# Designing an antibody against a Fructobacillus DUF2969 protein

The target is a DUF2969 domain-containing protein from Fructobacillus: MSKKNQSFAVSLKKEGDLVKVFVDEREIGQIEENQGTFAGTLGKQVVIASAQSEDEALQAMLASYNLYY

The starting antibody Fv, with heavy (HC) and light (LC) chains each numbered sequentially, is: VH: EVQLVQSGAEVKKPGESLKISCKGSGYSSTALFDGWVRQMPGKGLEWMGIINLNLGDTRYSPSFQGQVTISADKSISTAYLQWSSLKASDTAMYYCARHEILDYYLSMAIWGQGTMVTVSS VL: DIQMTQSPSTLSASVGDRVTITCRASQSISNFLAWYQQRPGKAPKLLIYKASSLLSGVPSRFSGSGSGTEFTLTISSLQPDDFATYYCQHLPYRGKPSTFGQGTKVEIK

The predicted pose of the binder on its target:
């Protein structure tokens, strides 16, 4: 499933318990659900530890990506 | 309802150190990004930098890199702006603002009341 | 670094006038642009993000447009509360630090 944003080409790929996040066809990080909350990472760096939804984790990851990379 | 409350006005002399604070009401597990903005008297807004309160990671404007230190204490939801040696040209209003993540954009949605810093002999 | 240039620096207008403020980026920022209003003695207030998305509670007479390098803020019918200084800001985008435009002061004619 891909998530279109006119400013980025964002796509998501579910692999078991992980959702991998891609920007412009480059993997930038992943989202992992643990007991109803969602952790988002860029590379190995945790950006948000306990988001209330997958979308909240994704939003924090993409915002951080634009800030640093 | 999130509010940012900044520390009070400061009158300092050149060469002195200073650390001003920005405390957020409302503690949350969401990513928190607080930024600092300088406004010299009669002048426009200048973005100084941003910090992730949870991680302590910072990003500075090139004009302010090495000139100030932005830091945070996540346990009390507080961001700081610090000078090791103030100059008269640091006289300005300093705002903190909390960035909200809106459709993946970091926008300065919530602003503190400002801290006036006056540096004079 | 991306430079943001606003025009005009100052404009005089009357209540009811249509006001347009332009902001230009030195390189493309896609739609990573916000507009702020600052009344005298007050902290800035976010009006528009994503170039054209109006924040909740902001009057519908405000609108934003543009993409890439050229952006506009329009006030369709100026009201007394709209006499203020307006700033554009490029938002963090592809690792670029944010910057503000120099501001546009809207004064009563």
């Amino acid at each position: 499933m891909s998530k279109k944003n006119q400013s980025f080409a964002v796509s998501l790929k579910k692999e078991g318990d992980l959702v991998k996040v891609f920007v412009d066809e480059r993997e930038i990080g992943q989202i992992e659900e643990n007991q109803g909350t969602f952790a988002g990472t860029l590379g190995k760096q945790v950006v948000i530890a306990s988001a209330q939804s997958e979308d909240e984790a994704l939003q924090a990851m993409l915002a951080s990506y634009n800030l640093y990379y | 309802e999130v509010q940012l409350v900044q520390s009070g006005a400061e009158v300092k002399k050149p060469g002195e150190s200073l650390k001003i604070s920005c405390k957020g009401s409302g503690y949350s597990s969401t990513a928190l990004f607080d930024g600092w903005v300088r406004q010299m008297p009669g002048k426009g807004l200048e973005w100084m930098g941003i910090i992730n309160l949870n991680l302590g990671d910072t990003r500075y404007s090139p004009s302010f890199q090495g000139q100030v230190t932005i830091s945070a204490d996540k346990s009390i939801s507080t961001a700081y702006l610090q000078w090791s040696s103030l100059k008269a040209s640091d006289t300005a209003m300093y705002y903190c603002a909390r960035h909200e993540i809106l459709d993946y954009y970091l926008s300065m949605a919530i602003w503190g009341q400002g801290t006036m810093v006056t540096v004079s002999s | 670094d991306i430079q943001m240039t606003q025009s005009p620096s100052t404009l005089s207008a009357s209540v009811g006038d249509r006001v347009t403020i332009t902001c230009r980026a030195s390189q493309s920022i896609s739609n990573f642009l916000a507009w702020y209003q600052q009344r005298p003695g007050k902290a800035p207030k976010l009006l528009i993000y994503k170039a054209s998305s109006l924040l909740s509670g902001v009057p519908s007479r405000f609108s934003g447009s543009g993409s890439g390098t050229e952006f506009t803020l329009t006030i369709s019918s100026l009201q007394p509360d709209d006499f203020a200084t307006y700033y554009c800001q490029h938002l963090p985008y592809r690792g670029k630090p944010s910057t503000f435009g120099q501001g546009t002061k809207v004064e009563i004619k």

All structures and effects on binding described here come from computation, and none from experiment.

## The HC CDR3 loop

The first design swaps HC Tyr104 to Leu. The tyrosine lies against target Asn5, Leu58, Gln59 and Leu62. Predicted binding is essentially unchanged, so the starting design remains the running best. Leucine keeps only the Leu62 contact, suggesting that the ring's wider reach adds little at this stage.

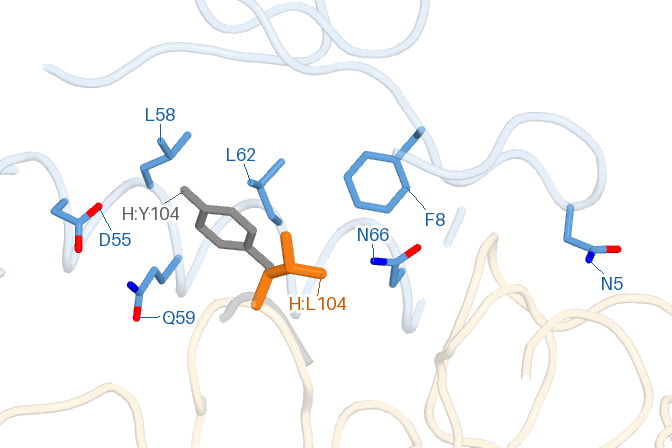
HC Tyr104 to Leu near target Asn5, Leu58, Gln59 and Leu62, with the old side chain gray, the new one orange and target residues blue. Here and below, any dashes link polar atoms that lie close in one sampled model; some don't hold up in repeat predictions, and the text doesn't count them.

Next door, HC Tyr105 to Gln replaces a ring that grazes target Asn5 and Ser7. The swap is predicted to improve binding and joins the running best. Glutamine makes no lasting contact, and two contacts elsewhere disappear, so the gain has no obvious source. Removing a bulky ring may let the loop settle differently.

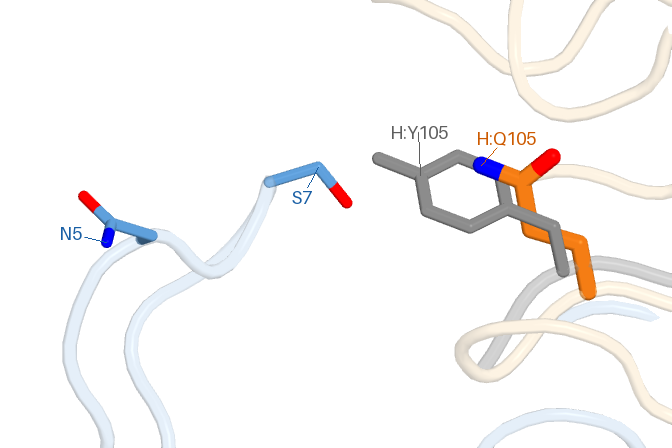
HC Tyr105 to Gln beside target Asn5 and Ser7.

The next design combines HC Asp103 to Glu, HC Tyr104 to Leu and LC Gly95 to Asp. The aspartate brushes target Gln59, the tyrosine now hydrogen-bonds to target Asp55 and Gln59, and the glycine shares a backbone hydrogen bond with target Asn66. Together the swaps are predicted to impair binding severely and are discarded. No reliable bound arrangement emerges, and the blame cannot be assigned.

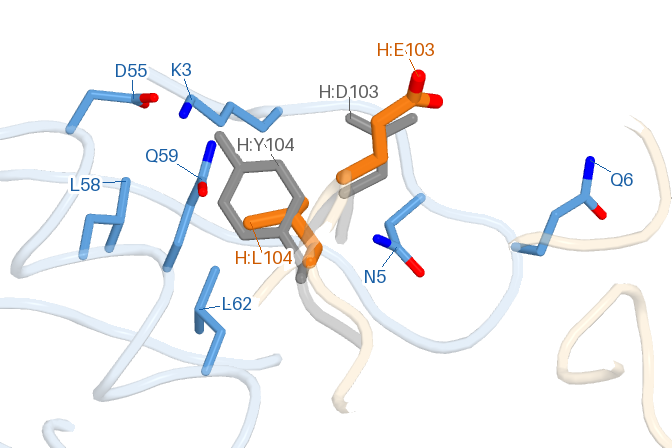
HC Asp103 to Glu and HC Tyr104 to Leu near target Asp55, Leu58, Gln59 and Leu62.

## Around the target's C-terminus

HC Asp57 to Leu alters a CDR2 residue that by now only skims target Gln45 and Tyr68. This is predicted to boost binding, giving a new running best. Leucine packs against both residues, its backbone hydrogen-bonds to target Tyr68, and HC Arg59 also settles against that tyrosine. A nonpolar side chain probably suits the aromatic surface better than a carboxylate, which is costly to strip of water.

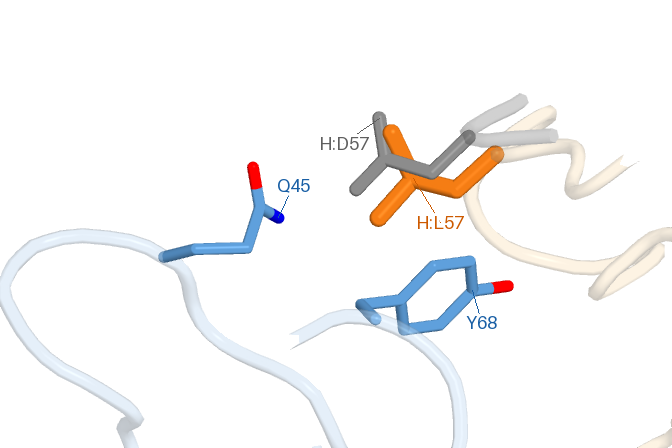
HC Asp57 to Leu next to target Gln45 and Tyr68.

In CDR3, LC Gly95 to Val adds a branched side chain where the backbone bonds to target Asn66. The swap is predicted to diminish binding, and glycine stays. Valine keeps that bond and gains contacts with target Tyr68 and Tyr69, but HC Tyr104 loses its hold on target Asp55 and Leu58. Added bulk here may shift the antibody enough to loosen a distant contact.

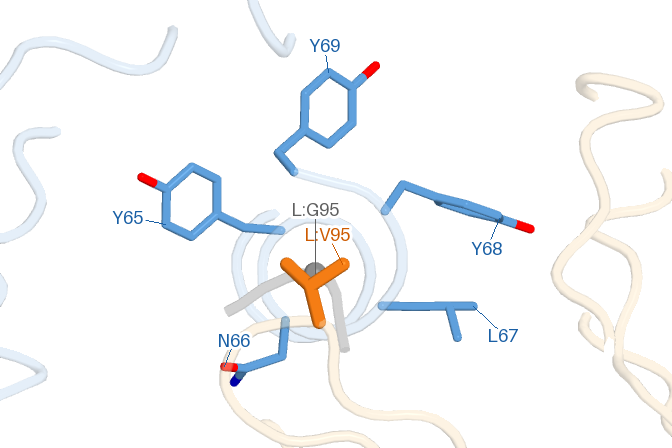
LC Gly95 to Val near target Asn66, Tyr68 and Tyr69.

LC Tyr93 to Ile removes a ring in light contact with target Ser7, Phe8 and Asn66. Binding is predicted to hold steady, and the swap is not kept. Isoleucine merely brushes target Asn66, so the ring seems to contribute little.

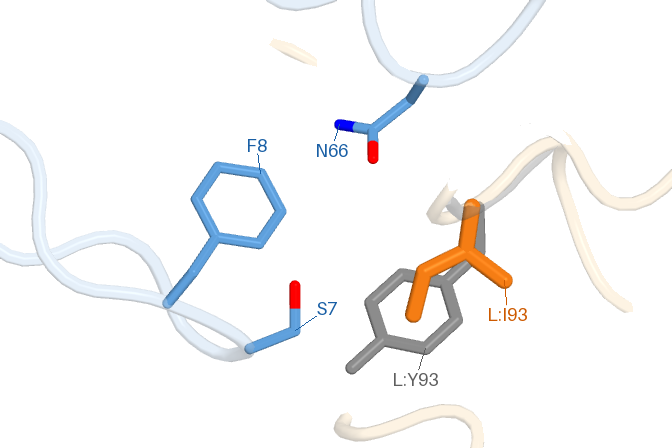
LC Tyr93 to Ile near target Ser7, Phe8 and Asn66.

## The rim and neighboring loops

HC Leu32 to Phe enlarges a CDR1 residue with no lasting target contact. The prediction hardly moves, and leucine remains. Phenylalanine does not engage the target either, which likely explains the indifference.

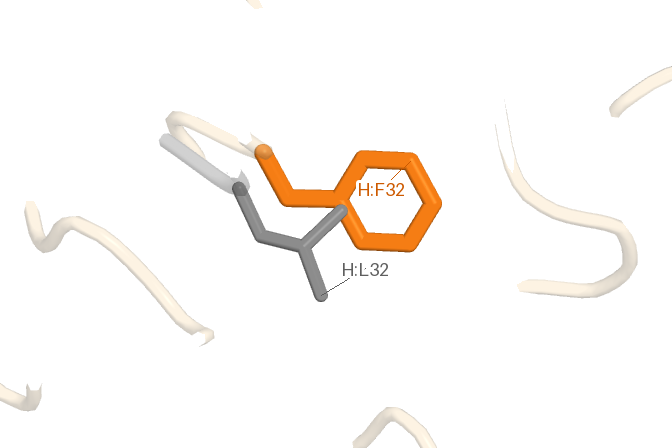
HC Leu32 to Phe, with no target residue near enough to draw.

LC Arg94 to Lys preserves a positive charge. The arginine forms a salt bridge with target Asp24, rests on Phe8 and hydrogen-bonds to Ser7 and Asn66. Predicted binding stays about level, leaving the running best as it is. Lysine retains only the backbone bond to target Asn66, so the arginine's side-chain contacts appear dispensable.

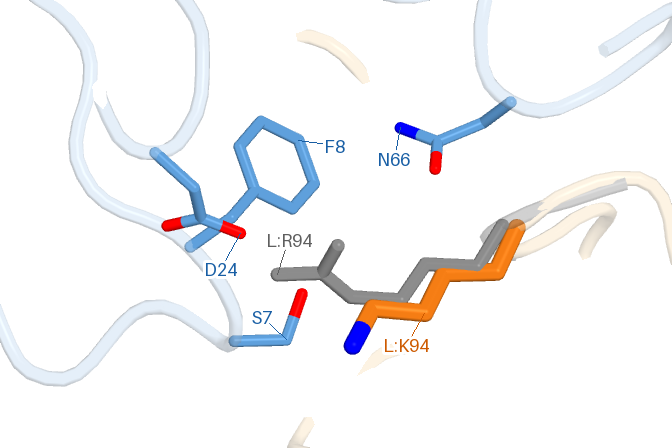
LC Arg94 to Lys near target Ser7, Phe8, Asp24 and Asn66.

Another design makes three swaps: HC Leu55 to Arg, HC Leu106 to Lys and LC Tyr93 to Arg. HC Leu55 rests on target Val47, HC Leu106 covers target Ala63 and Leu67, and LC Tyr93 makes its glancing contacts. The set is predicted to diminish binding sharply and is dropped. The model finds no dependable way to dock it. Putting charges against nonpolar surface is a plausible cause, though no swap is tested alone.

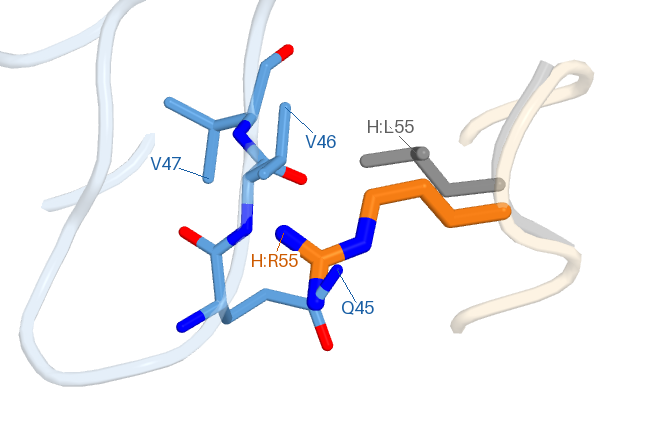
HC Leu55 to Arg, laid onto the earlier design's pose, beside target Gln45, Val46 and Val47.

HC Asn52 to Phe replaces a CDR2 residue at the edge of target Val47 and Tyr68. No appreciable change in binding is predicted, so asparagine stays. The ring does pack on target Val47, but a new contact need not bring a net gain.

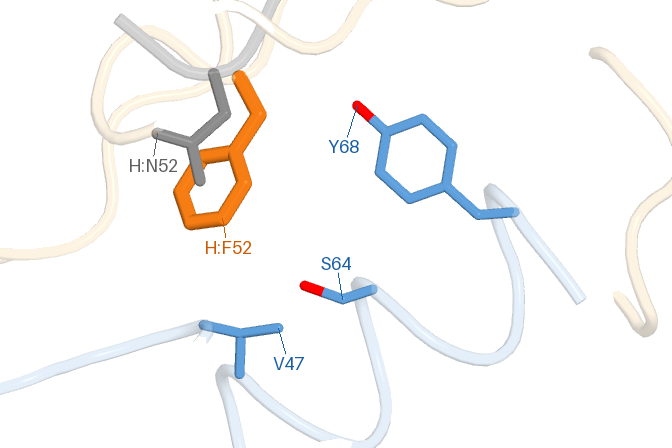
HC Asn52 to Phe near target Val47, Ser64 and Tyr68.

## Along the target's helix

HC Ala31 to Val, LC Pro92 to Asn and LC Arg94 to Gly come together. The alanine grazes target Ile48 and Ala60, the proline sits on target Leu67, and the arginine has the contacts described above. This design is predicted to impair binding greatly and is set aside. LC Asn92 still meets target Leu67, but LC Gly94 loses contact and LC Gly95 loses its bond to target Asn66. Removing a proline while adding a glycine may leave the loop too flexible to hold its backbone in place, although the individual effects are unknown.

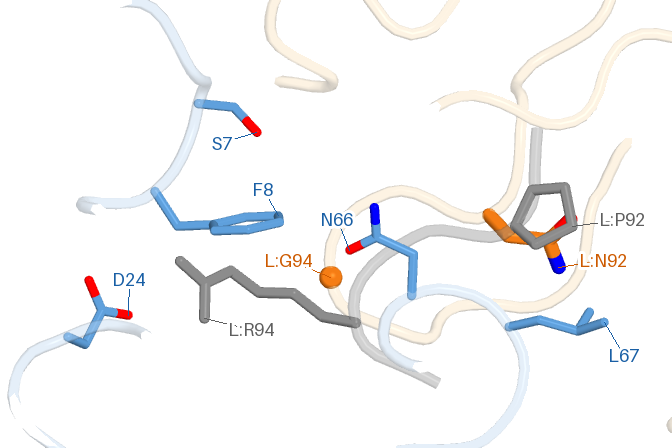
LC Arg94 to Gly and LC Pro92 to Asn near target Asp24, Asn66 and Leu67.

Next come HC Leu57 to Asp, HC Ile101 to Val and HC Asp103 to Thr. The leucine packs on target Gln45 and Tyr68, the isoleucine covers target Gln59, Ala60 and Ala63, and the aspartate skims Gln59. The combination is predicted to diminish binding, so the running best stands. HC Thr103 gains a backbone bond to target Gln59, but HC Val101 leaves Ala60 and HC Asp57 makes only faint contact. Undoing the earlier favorable swap at HC position 57 is the likeliest cost.

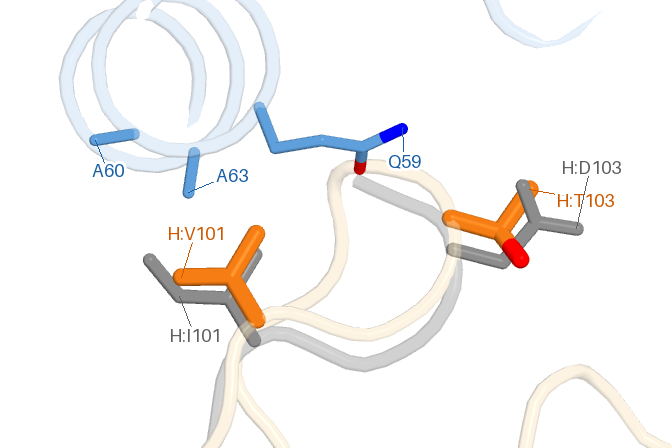
HC Ile101 to Val and HC Asp103 to Thr against target Gln59, Ala60 and Ala63.

A further design pairs HC Phe33 to Met with HC Asp103 to Ser and LC Ser30 to Arg. The phenylalanine packs on target Leu67, while the other two lightly touch target Gln59 and target Gln6 and Ser7, respectively. These swaps are predicted to impair binding and are not retained. All three new residues make only marginal contact. Losing the ring's packing may matter most, but that effect is not isolated.

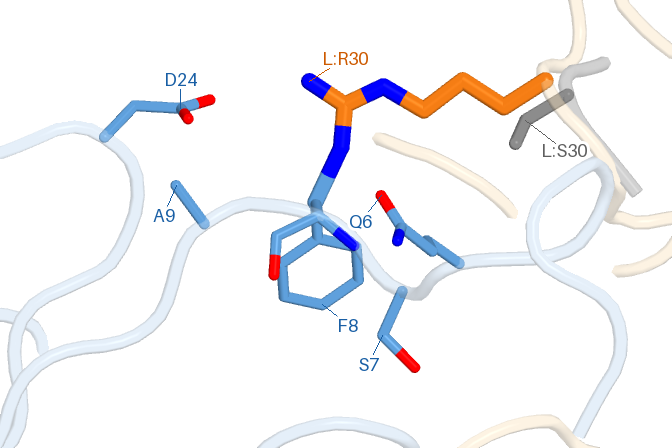
LC Ser30 to Arg near target Gln6, Ser7 and Phe8.

LC Pro92 to Lys, made alone, changes the proline resting on target Leu67. It is predicted to diminish binding drastically, and proline is kept. Lysine only grazes target Asn66. LC Tyr93 picks up contacts, but the backbone bonding to target Asn66 rearranges, with LC Gly95 losing its bond. Both designs lacking this proline lose that bond, suggesting that its rigid ring sets the loop's shape.

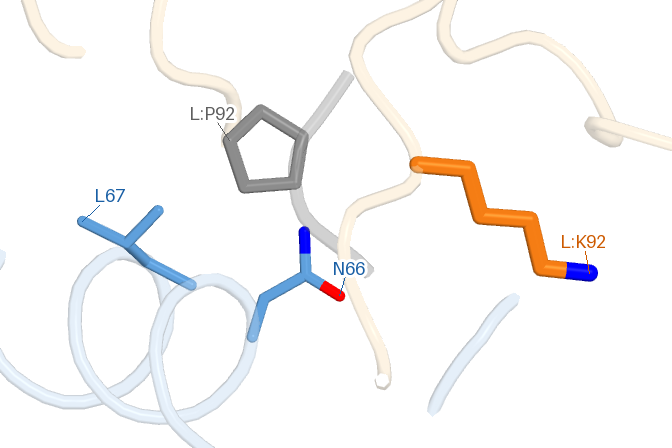
LC Pro92 to Lys beside target Asn66 and Leu67.

HC Leu55 to Asn, HC Ile101 to Val and HC Ser107 to Thr are made together. The leucine rests on target Val47, the isoleucine covers target Gln59, Ala60 and Ala63, and the serine has no lasting contact. The trio is predicted to improve binding and becomes the running best. HC Asn55 hydrogen-bonds to the backbone of target Val46, HC Val101 keeps all three helix contacts, and HC Thr107 stays clear of the target. HC Phe33 now packs on target Val47 and Ser64, while LC Arg94 gives up its salt bridge. An amide suits the exposed backbone of a strand, but the credit cannot be divided among the swaps.

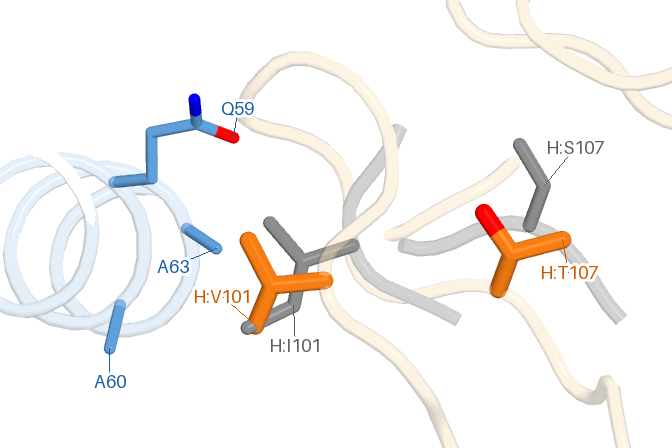
HC Ile101 to Val and HC Ser107 to Thr, with target Gln59, Ala60 and Ala63.

## The whole interface

That last design is the best overall, with a confidently modelled interface and far better predicted binding than the start. It carries HC Asn55, Leu57, Val101, Gln105 and Thr107, with the LC unchanged.

Its sequence is: VH: EVQLVQSGAEVKKPGESLKISCKGSGYSSTALFDGWVRQMPGKGLEWMGIINLNNGLTRYSPSFQGQVTISADKSISTAYLQWSSLKASDTAMYYCARHEVLDYQLTMAIWGQGTMVTVSS VL: DIQMTQSPSTLSASVGDRVTITCRASQSISNFLAWYQQRPGKAPKLLIYKASSLLSGVPSRFSGSGSGTEFTLTISSLQPDDFATYYCQHLPYRGKPSTFGQGTKVEIK

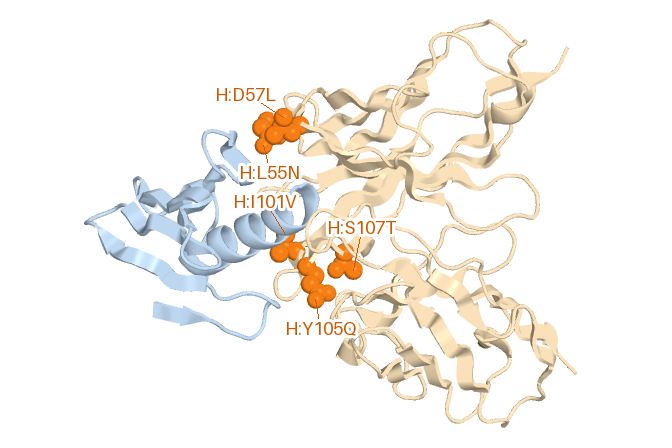
The final complex, with the target pale blue, the binder pale orange and side chains that differ from the start as orange spheres.

The predictions favor nonpolar cover over the target's helix: HC Val101 on Gln59, Ala60 and Ala63, and HC Ile50, HC Leu106 and LC Pro92 around Leu67. HC Tyr104 adds packing and a hydrogen bond to target Asp55.

Along the target's strand, the favored design offers amides, with HC Asn52, Asn54 and Asn55 bonding to the backbone of Val46 and Val47. Nearby it keeps an aromatic ring at HC position 33, and leucine is preferred over aspartate at HC position 57.

At target Asn66, loop shape seems to count for more than side-chain reach, which favors keeping LC Pro92 and Gly95 and the backbone bonds of LC positions 94 and 95. The predictions discourage bulk at LC position 95, a return to tyrosine at HC position 105, and new charges against the nonpolar patch around target Leu67.